Student: What surface does this binder cover? The target is an acetyltransferase from Enterococcus aquimarinus, possibly just one domain of it, and the binder is a 92-residue minibinder.

Target: MIRQIDLNNIAQAKAVYELQQLAYSVEATYLGTRDIPPLQETFEAFQTCDEVFIGYEKEGVLVGVLGYCIKDEVIDIHRLFVHPAFFGQQIARALLQEVERHVHRKVVVMTGSQNQPAVRFYLKQGFELLKVVETSTNLSLSFFQKKPRD

Starting binder: SMLEALYIIATSEDPEARERAIRRLRERYGIPDEYVREFAEFAARIRAARRRGERLSPAEEREYRRRVREAYRIFFKLFGGDGASADEREER

Computed backbone of the complex, before any changes:
Amino acid sequence: MIRQIDLNNIAQAKAVYELQQLAYSVEATYLGTRDIPPLQETFEAFQTCDEVFIGYEKEGVLVGVLGYCIKDEVIDIHRLFVHPAFFGQQIARALLQEVERHVHRKVVVMTGSQNQPAVRFYLKQGFELLKVVETSTNLSLSFFQKKPRD
Amino acid sequence: SMLEALYIIATSEDPEARERAIRRLRERYGIPDEYVREFAEFAARIRAARRRGERLSPAEEREYRRRVREAYRIFFKLFGGDGASADEREER
Repeated sequence: MIRQIDLNNIAQAKAVYELQQLAYSVEATYLGTRDIPPLQETFEAFQTCDEVFIGYEKEGVLVGVLGYCIKDEVIDIHRLFVHPAFFGQQIARALLQEVERHVHRKVVVMTGSQNQPAVRFYLKQGFELLKVVETSTNLSLSFFQKKPRD
Repeated sequence: SMLEALYIIATSEDPEARERAIRRLRERYGIPDEYVREFAEFAARIRAARRRGERLSPAEEREYRRRVREAYRIFFKLFGGDGASADEREER
């Protein structure tokens, strides 16, 4: 059901990239802008990233992905996307719990402060708010952490 | 585009062009000041190497791509892009 993705395997890398592009394009429709930087990432550039990816498969189909980095003994969650047809099925929770179960390190993540569904999700998963970083826009970033527990 | 702004900061020898690109990152795309400062410092090293006729090393190319991805991620998150929302939303 959940497995690590091998980006050196072309078929696996393409499946992740295609799911990302699908999920991001749906999110982009709610952003209301033509300038959607994440959608401009090429497959070749994506393939060279140094993130670790885990994938949620349902009936042989990749429907969710979590990407993270390890830096200074901290797990930094960089990407989390779910196939839009599979919303509301606890896939994001399952992916996050899998990382937490297998890596006994502090986990950090950032998200937009105005993204209330995402903020609620992280709080429900036991993350705590560390700080808010203001920007030159009317938007801000919330940074969350969760300490390891055995 | 954000990619154009990042590229101008890393490659242009015109200080006014770089300053306009930096302002675009902060004001149009909401990129935090700390990221912009760190990217500008990296970019200055790249420009210095190019003035000496040096090509980017593979490590420098990976670093540039990593920083571009970070800027993309920041923008997407600021504007409400985060798949963590999937569990809190229902498909229509």

Tutor: The binder's fourth helix lies against target Tyr24, Pro37 and Pro38 and against strands carrying Met110 and Leu141. The following loop and short helix reach target Tyr122 and the backbone from Gly88 to Arg93. All structures and outcomes here are computed predictions, not assay measurements. Each trial is compared with the incumbent, the best design so far.

Student: Is the Arg69→Trp version predicted to bind better than the start?

Tutor: No, it is predicted to be poorer. Arg69, in the fourth helix, rests on target Cys49, close to the like charge of target Arg79. Tryptophan removes that repulsion and lies against target Pro37, Glu41 and Arg79 instead. The contacts don't explain the loss, though a bulky ring may suit this largely polar patch badly.

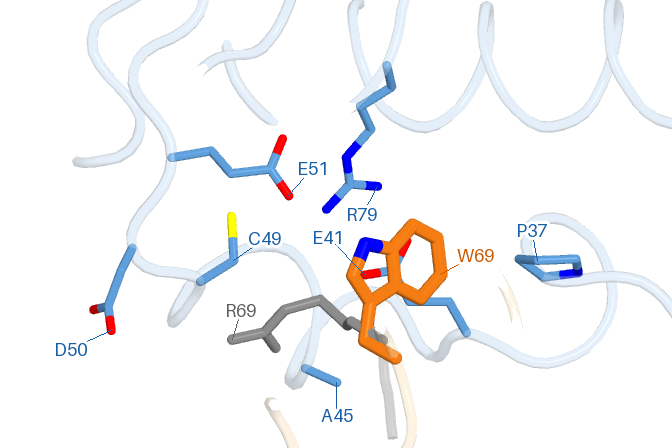
Arg69→Trp near target Pro37, Glu41, Cys49 and Arg79, with the old side chain gray, the new one orange and target residues blue. The close-ups each come from a single predicted structure, whose polar contacts are dashed; the description keeps to bonds found in a majority of the models.

Student: Would Gly30→Ser + Tyr72→Met hurt the modelled grip?

Tutor: No, it should improve it. The binder's loop residue Gly30 only grazes target Thr135 and Thr137, whereas serine sits against Thr137 and hydrogen bonds to it. In the fourth helix, methionine keeps tyrosine's contact with target Pro37 and adds Pro38. A hydroxyl suits threonine and a flexible nonpolar chain suits proline rings, so either could be responsible. Both enter the incumbent.

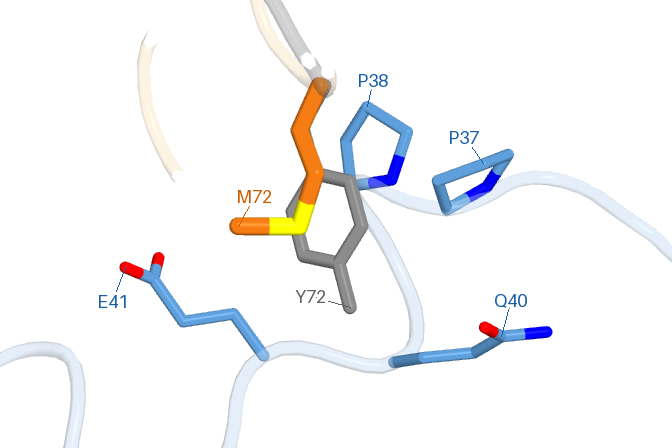
Tyr72→Met beside target Pro37 and Pro38.

Student: Estimate whether Lys77→Gln + Gly83→Phe improves, impairs or maintains binding.

Tutor: It likely impairs it. In the fourth helix, glutamine trades lysine's hydrogen bond to the backbone of target Met110 for one to Thr111. In the fifth, phenylalanine keeps glycine's backbone bond to target Leu80 and pushes in among target Ala23, Tyr24, Glu27, Phe81 and Phe87. The ring may crowd that space, but the two effects can't be separated.

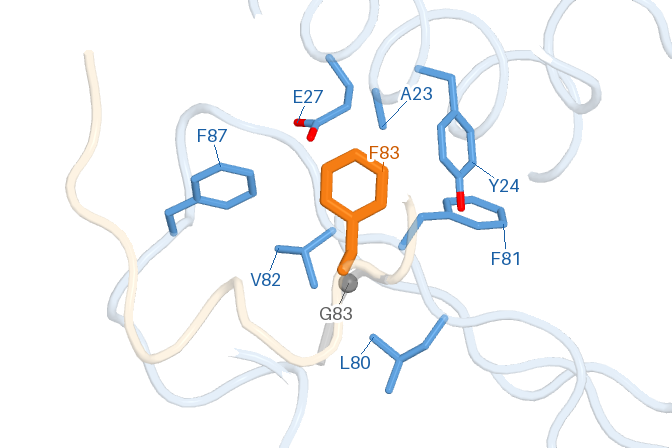
Gly83→Phe among target Tyr24, Glu27, Leu80, Phe81 and Phe87.

Student: Does Gly81→Val + Ala84→Lys make a better binder in the prediction?

Tutor: No, a far poorer one. Gly81, in the loop before the fifth helix, has little contact, while valine presses on target Tyr24 and Glu27. Ala84 nestles against target Ala118, Phe121 and Tyr122. Lysine leaves that site for target Tyr30 and Phe87 and a salt bridge with target Glu27. I infer that this stretch cannot stay seated with one or both larger side chains.

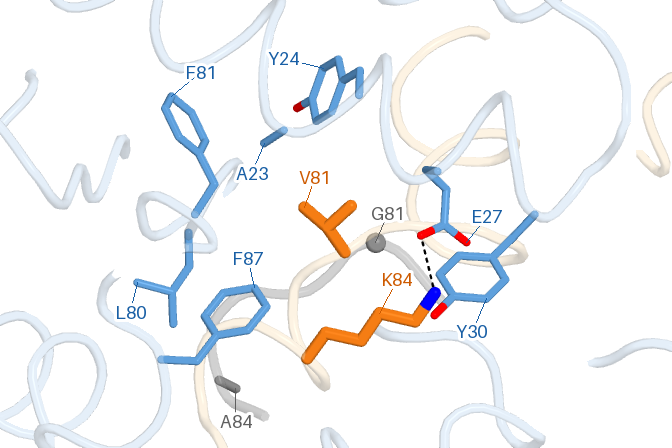
Gly81→Val + Ala84→Lys near target Tyr24, Glu27, Tyr30 and Phe87, with the old binder laid onto the new pose.

Student: Would Met2→Lys + Leu78→Tyr be expected to weaken the hold?

Tutor: Yes, severely. Met2, in the first helix, touches target Pro37, and Leu78, in the fourth, fits against target Thr135, Leu139, Ser140 and Leu141. The variant has no reliable predicted placement, so there are no new contacts to read. Tyrosine may be too large or polar for leucine's site, though the new charge could also contribute.

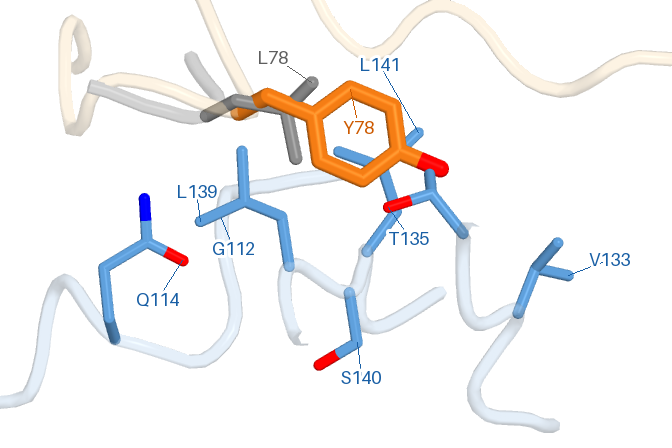
Leu78→Tyr with target Thr135, Leu139, Ser140 and Leu141.

Student: What is your estimate for Gly81→Leu alone?

Tutor: It likely impairs binding. Leucine leans on target Glu27, which glycine merely brushes. Meanwhile binder Phe76 loses contact with that glutamate, and binder Asp82 stops resting on target Tyr122. Both larger residues tried at 81 come in poorer designs, suggesting that this loop needs glycine's small size or backbone freedom.

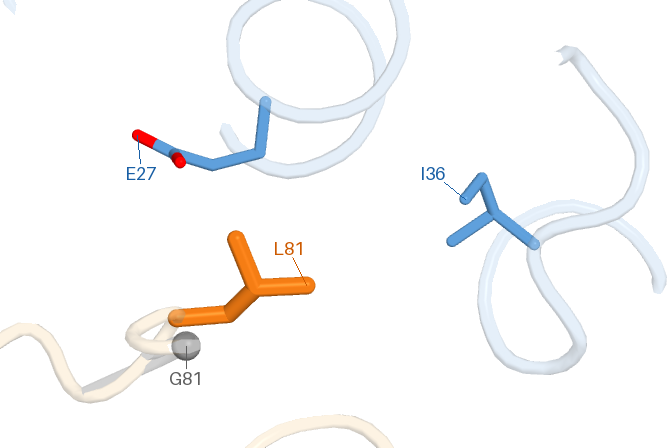
Gly81→Leu near target Glu27 and Ile36.

Student: Is the binder with Glu27→Ile + Arg66→Lys predicted to beat the incumbent?

Tutor: Yes, it comes out as the better binder. Its residue 27, in the second helix, hardly reaches target Ser136 and Thr137 before or after, and residue 66, in the fourth, makes no lasting target contact. The hydrogen bond to target Ser136 passes from the backbone of binder Arg26 to binder Asp33. These contacts leave the gain unexplained. Both substitutions are carried forward.

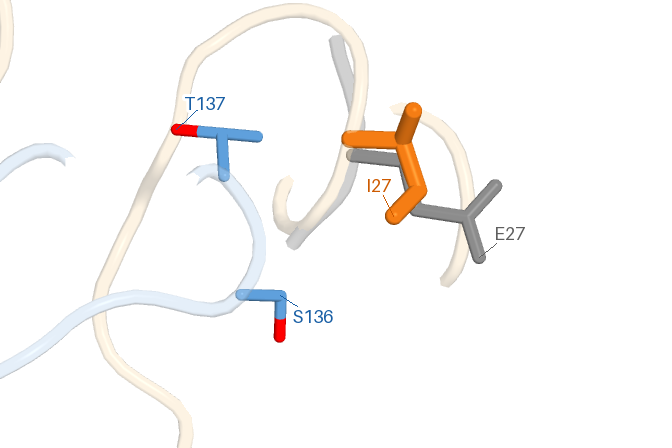
The binder's Glu27→Ile near target Ser136 and Thr137.

Student: Would Phe76→Leu loosen the predicted grip?

Tutor: No, it should hold steady. This fourth-helix phenylalanine touches target Tyr24, Glu27 and Pro38, and leucine keeps the tyrosine and proline. Nonpolar contact seems to be enough here, without an aromatic ring. The incumbent retains Phe76.

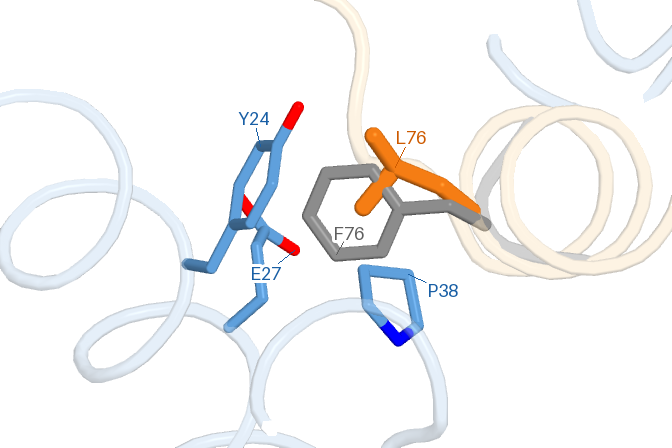
Phe76→Leu beside target Tyr24, Glu27 and Pro38.

Student: How would you expect Phe79→Met to affect binding?

Tutor: It likely improves it. At the end of the fourth helix, phenylalanine touches target Leu31 and Leu139, while methionine settles on target Ile36. Binder Arg73 gains a hydrogen bond to target His78 and Phe76 gains contact with target Pro37, although Lys77 loses its bond to the target's Met110 backbone. A flexible hydrophobic chain may let the helix seat better. Met79 joins the incumbent.

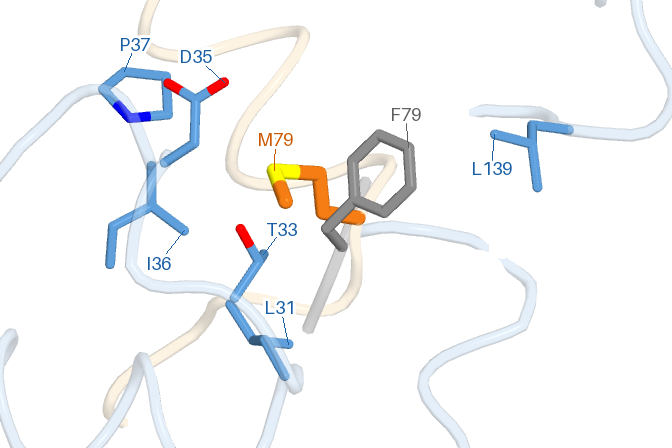
Phe79→Met among target Leu31, Ile36 and Leu139.

Student: Is Leu78→Lys a better binder by prediction?

Tutor: No, it is far poorer. Lysine still touches target Thr135, Ser140 and Leu141, and even hydrogen bonds to Thr135, but it loses Leu139. Binder Ile74 also comes away from target Leu141. One hydrogen bond probably cannot repay putting a charge beside those leucines. Together with the tyrosine variant, this suggests that the site prefers a medium-sized nonpolar side chain.

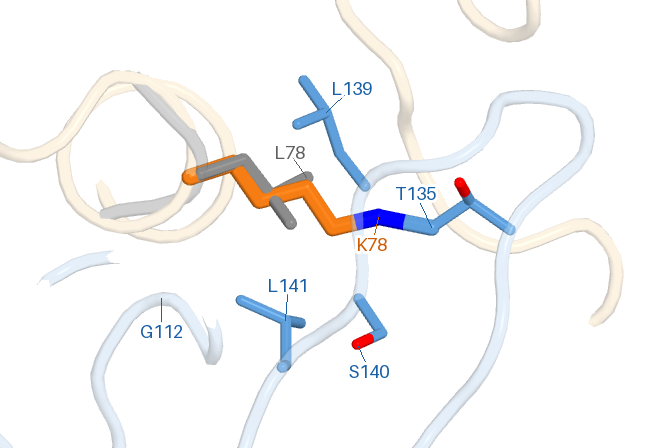
Leu78→Lys with target Thr135, Leu139, Ser140 and Leu141.

Student: Would Glu88→Trp hurt modelled binding?

Tutor: Yes, it should weaken it. Glu88, in the fifth helix, forms salt bridges with target Arg120 and Lys124. Tryptophan gives up both to lie on target Pro117 and Ala118, and binder Asp82 loses its hydrogen bonds to target Thr111 and Tyr122. The added nonpolar contact apparently cannot replace these polar links.

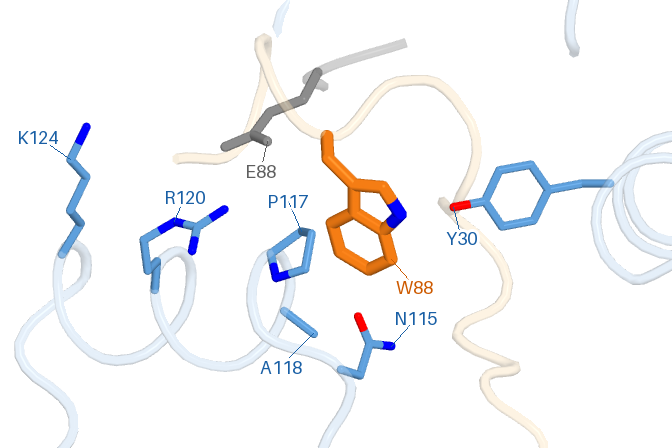
Glu88→Trp near target Pro117, Ala118, Arg120 and Lys124.

Student: Estimate the effect of Lys77→Ala + Glu91→Ala.

Tutor: It likely maintains binding. Ala77 still touches target Thr111 and keeps the backbone hydrogen bond with target Gly112. In the binder's tail, Ala91 rests on target Ala85 as glutamate does. These contacts seem not to need long, charged side chains. Neither substitution is kept.

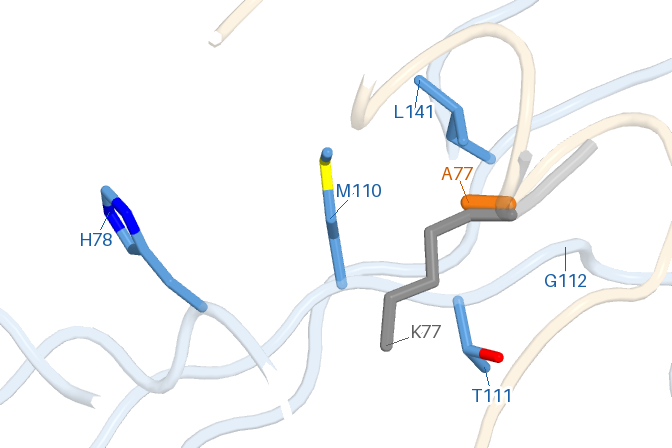
Lys77→Ala beside target Thr111 and Gly112.

Student: Does Phe76→Leu + Arg92→Tyr give a better predicted binder?

Tutor: No, it is on par with the incumbent, which stays. Phe76 now touches target Tyr24, Glu27, Leu31, Ile36, Pro37 and Pro38, and leucine retains only the tyrosine and prolines. At the binder's C-terminus, tyrosine keeps arginine's contacts with target Val26 and Pro84, including the backbone bond to Pro84, but loses Phe87. Both positions appear tolerant.

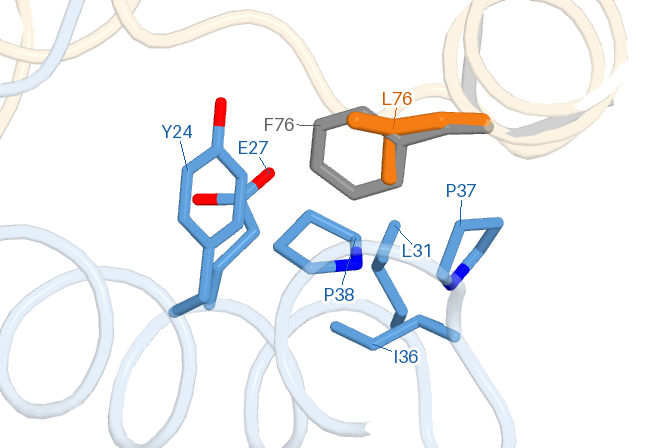
Phe76→Leu among target Tyr24, Leu31, Ile36, Pro37 and Pro38.

Student: Would Ile74→Gly + Asp82→Ala cost any predicted grip?

Tutor: Yes, a great deal. Ile74, in the fourth helix, covers target Met110 and Leu141, while the loop residue Asp82 hydrogen bonds to target Thr111 and Tyr122. The variant yields no dependable pose. It removes a hydrophobic contact and a polar anchor together, and glycine may destabilize the helix, so neither substitution can be singled out.

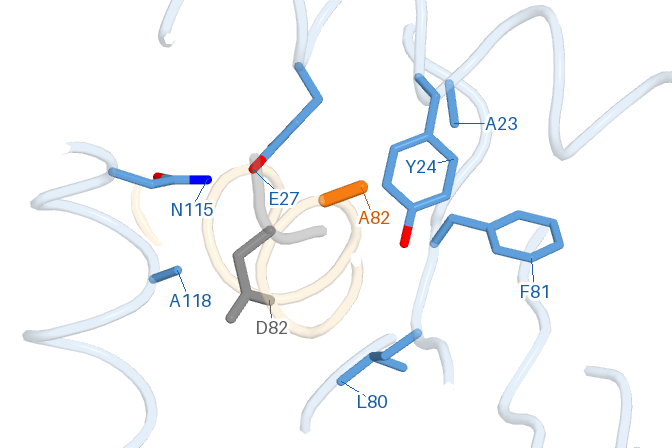
Asp82→Ala with target Tyr24, Leu80, Phe81, Asn115 and Ala118.

Student: And what do you estimate for Pro32→Ala + Ile74→Met?

Tutor: It likely impairs binding. The binder's loop residue Pro32 sits on target Val133 and Thr135, whereas alanine only skims Val133 and Glu134. Methionine keeps isoleucine's contacts with target Met110 and Leu141. Losing proline's contact and rigidity is a plausible cause, but methionine could also fit less well.

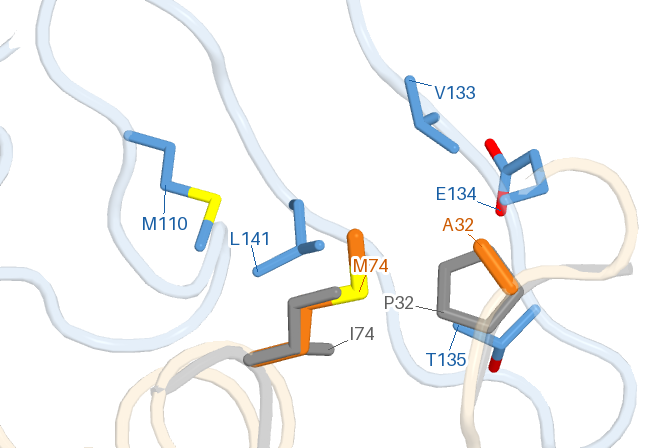
Pro32→Ala + Ile74→Met near target Met110, Val133, Thr135 and Leu141.

Student: Which design comes out best overall?

Tutor: The one carrying Glu27→Ile + Gly30→Ser + Arg66→Lys + Tyr72→Met + Phe79→Met. It is predicted to bind far better than the start, with a confidently modelled interface.

Final binder: SMLEALYIIATSEDPEARERAIRRLRIRYSIPDEYVREFAEFAARIRAARRRGERLSPAEEREYRKRVREAMRIFFKLMGGDGASADEREER

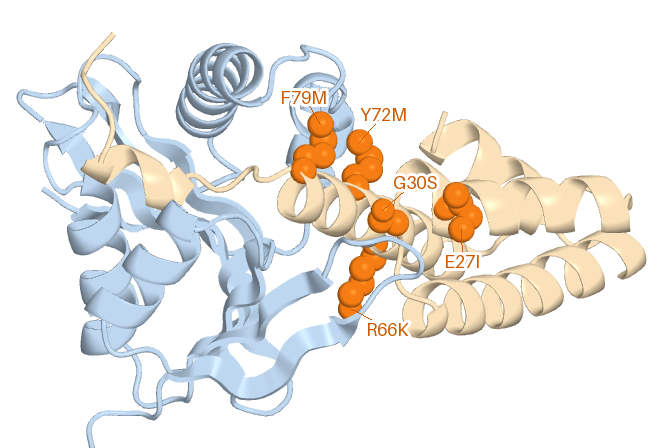
The whole final complex, with the target pale blue, the binder pale orange and side chains that differ from the start as orange spheres.

Student: So what does this target want from a binder?

Tutor: The predictions favor a hydrophobic face on the fourth helix: Leu78 against target Leu139 and Leu141, Ile74 over target Met110, and flexible Met79 on target Ile36. Position 76 takes phenylalanine or leucine. Met72 by the target's prolines and Ser30 by its Thr137 are favored as a pair, and Pro32 on target Val133 looks worth keeping.

Beyond that helix, they favor small residues and well-placed acids: Gly81, probably Gly83 and Ala84, Asp82 bonding to target Thr111 and Tyr122, and Glu88 facing target Arg120 and Lys124. Asp87 bonds to the target backbone from Gln90 to Arg93, though no trial varies it. Binder positions 77, 91 and 92 seem more forgiving.

They count against a charge at binder position 78, bulk in the small-residue stretch, and tryptophan at 69 or 88. New contacts alone do not make a better predicted binder, especially when they displace existing ones.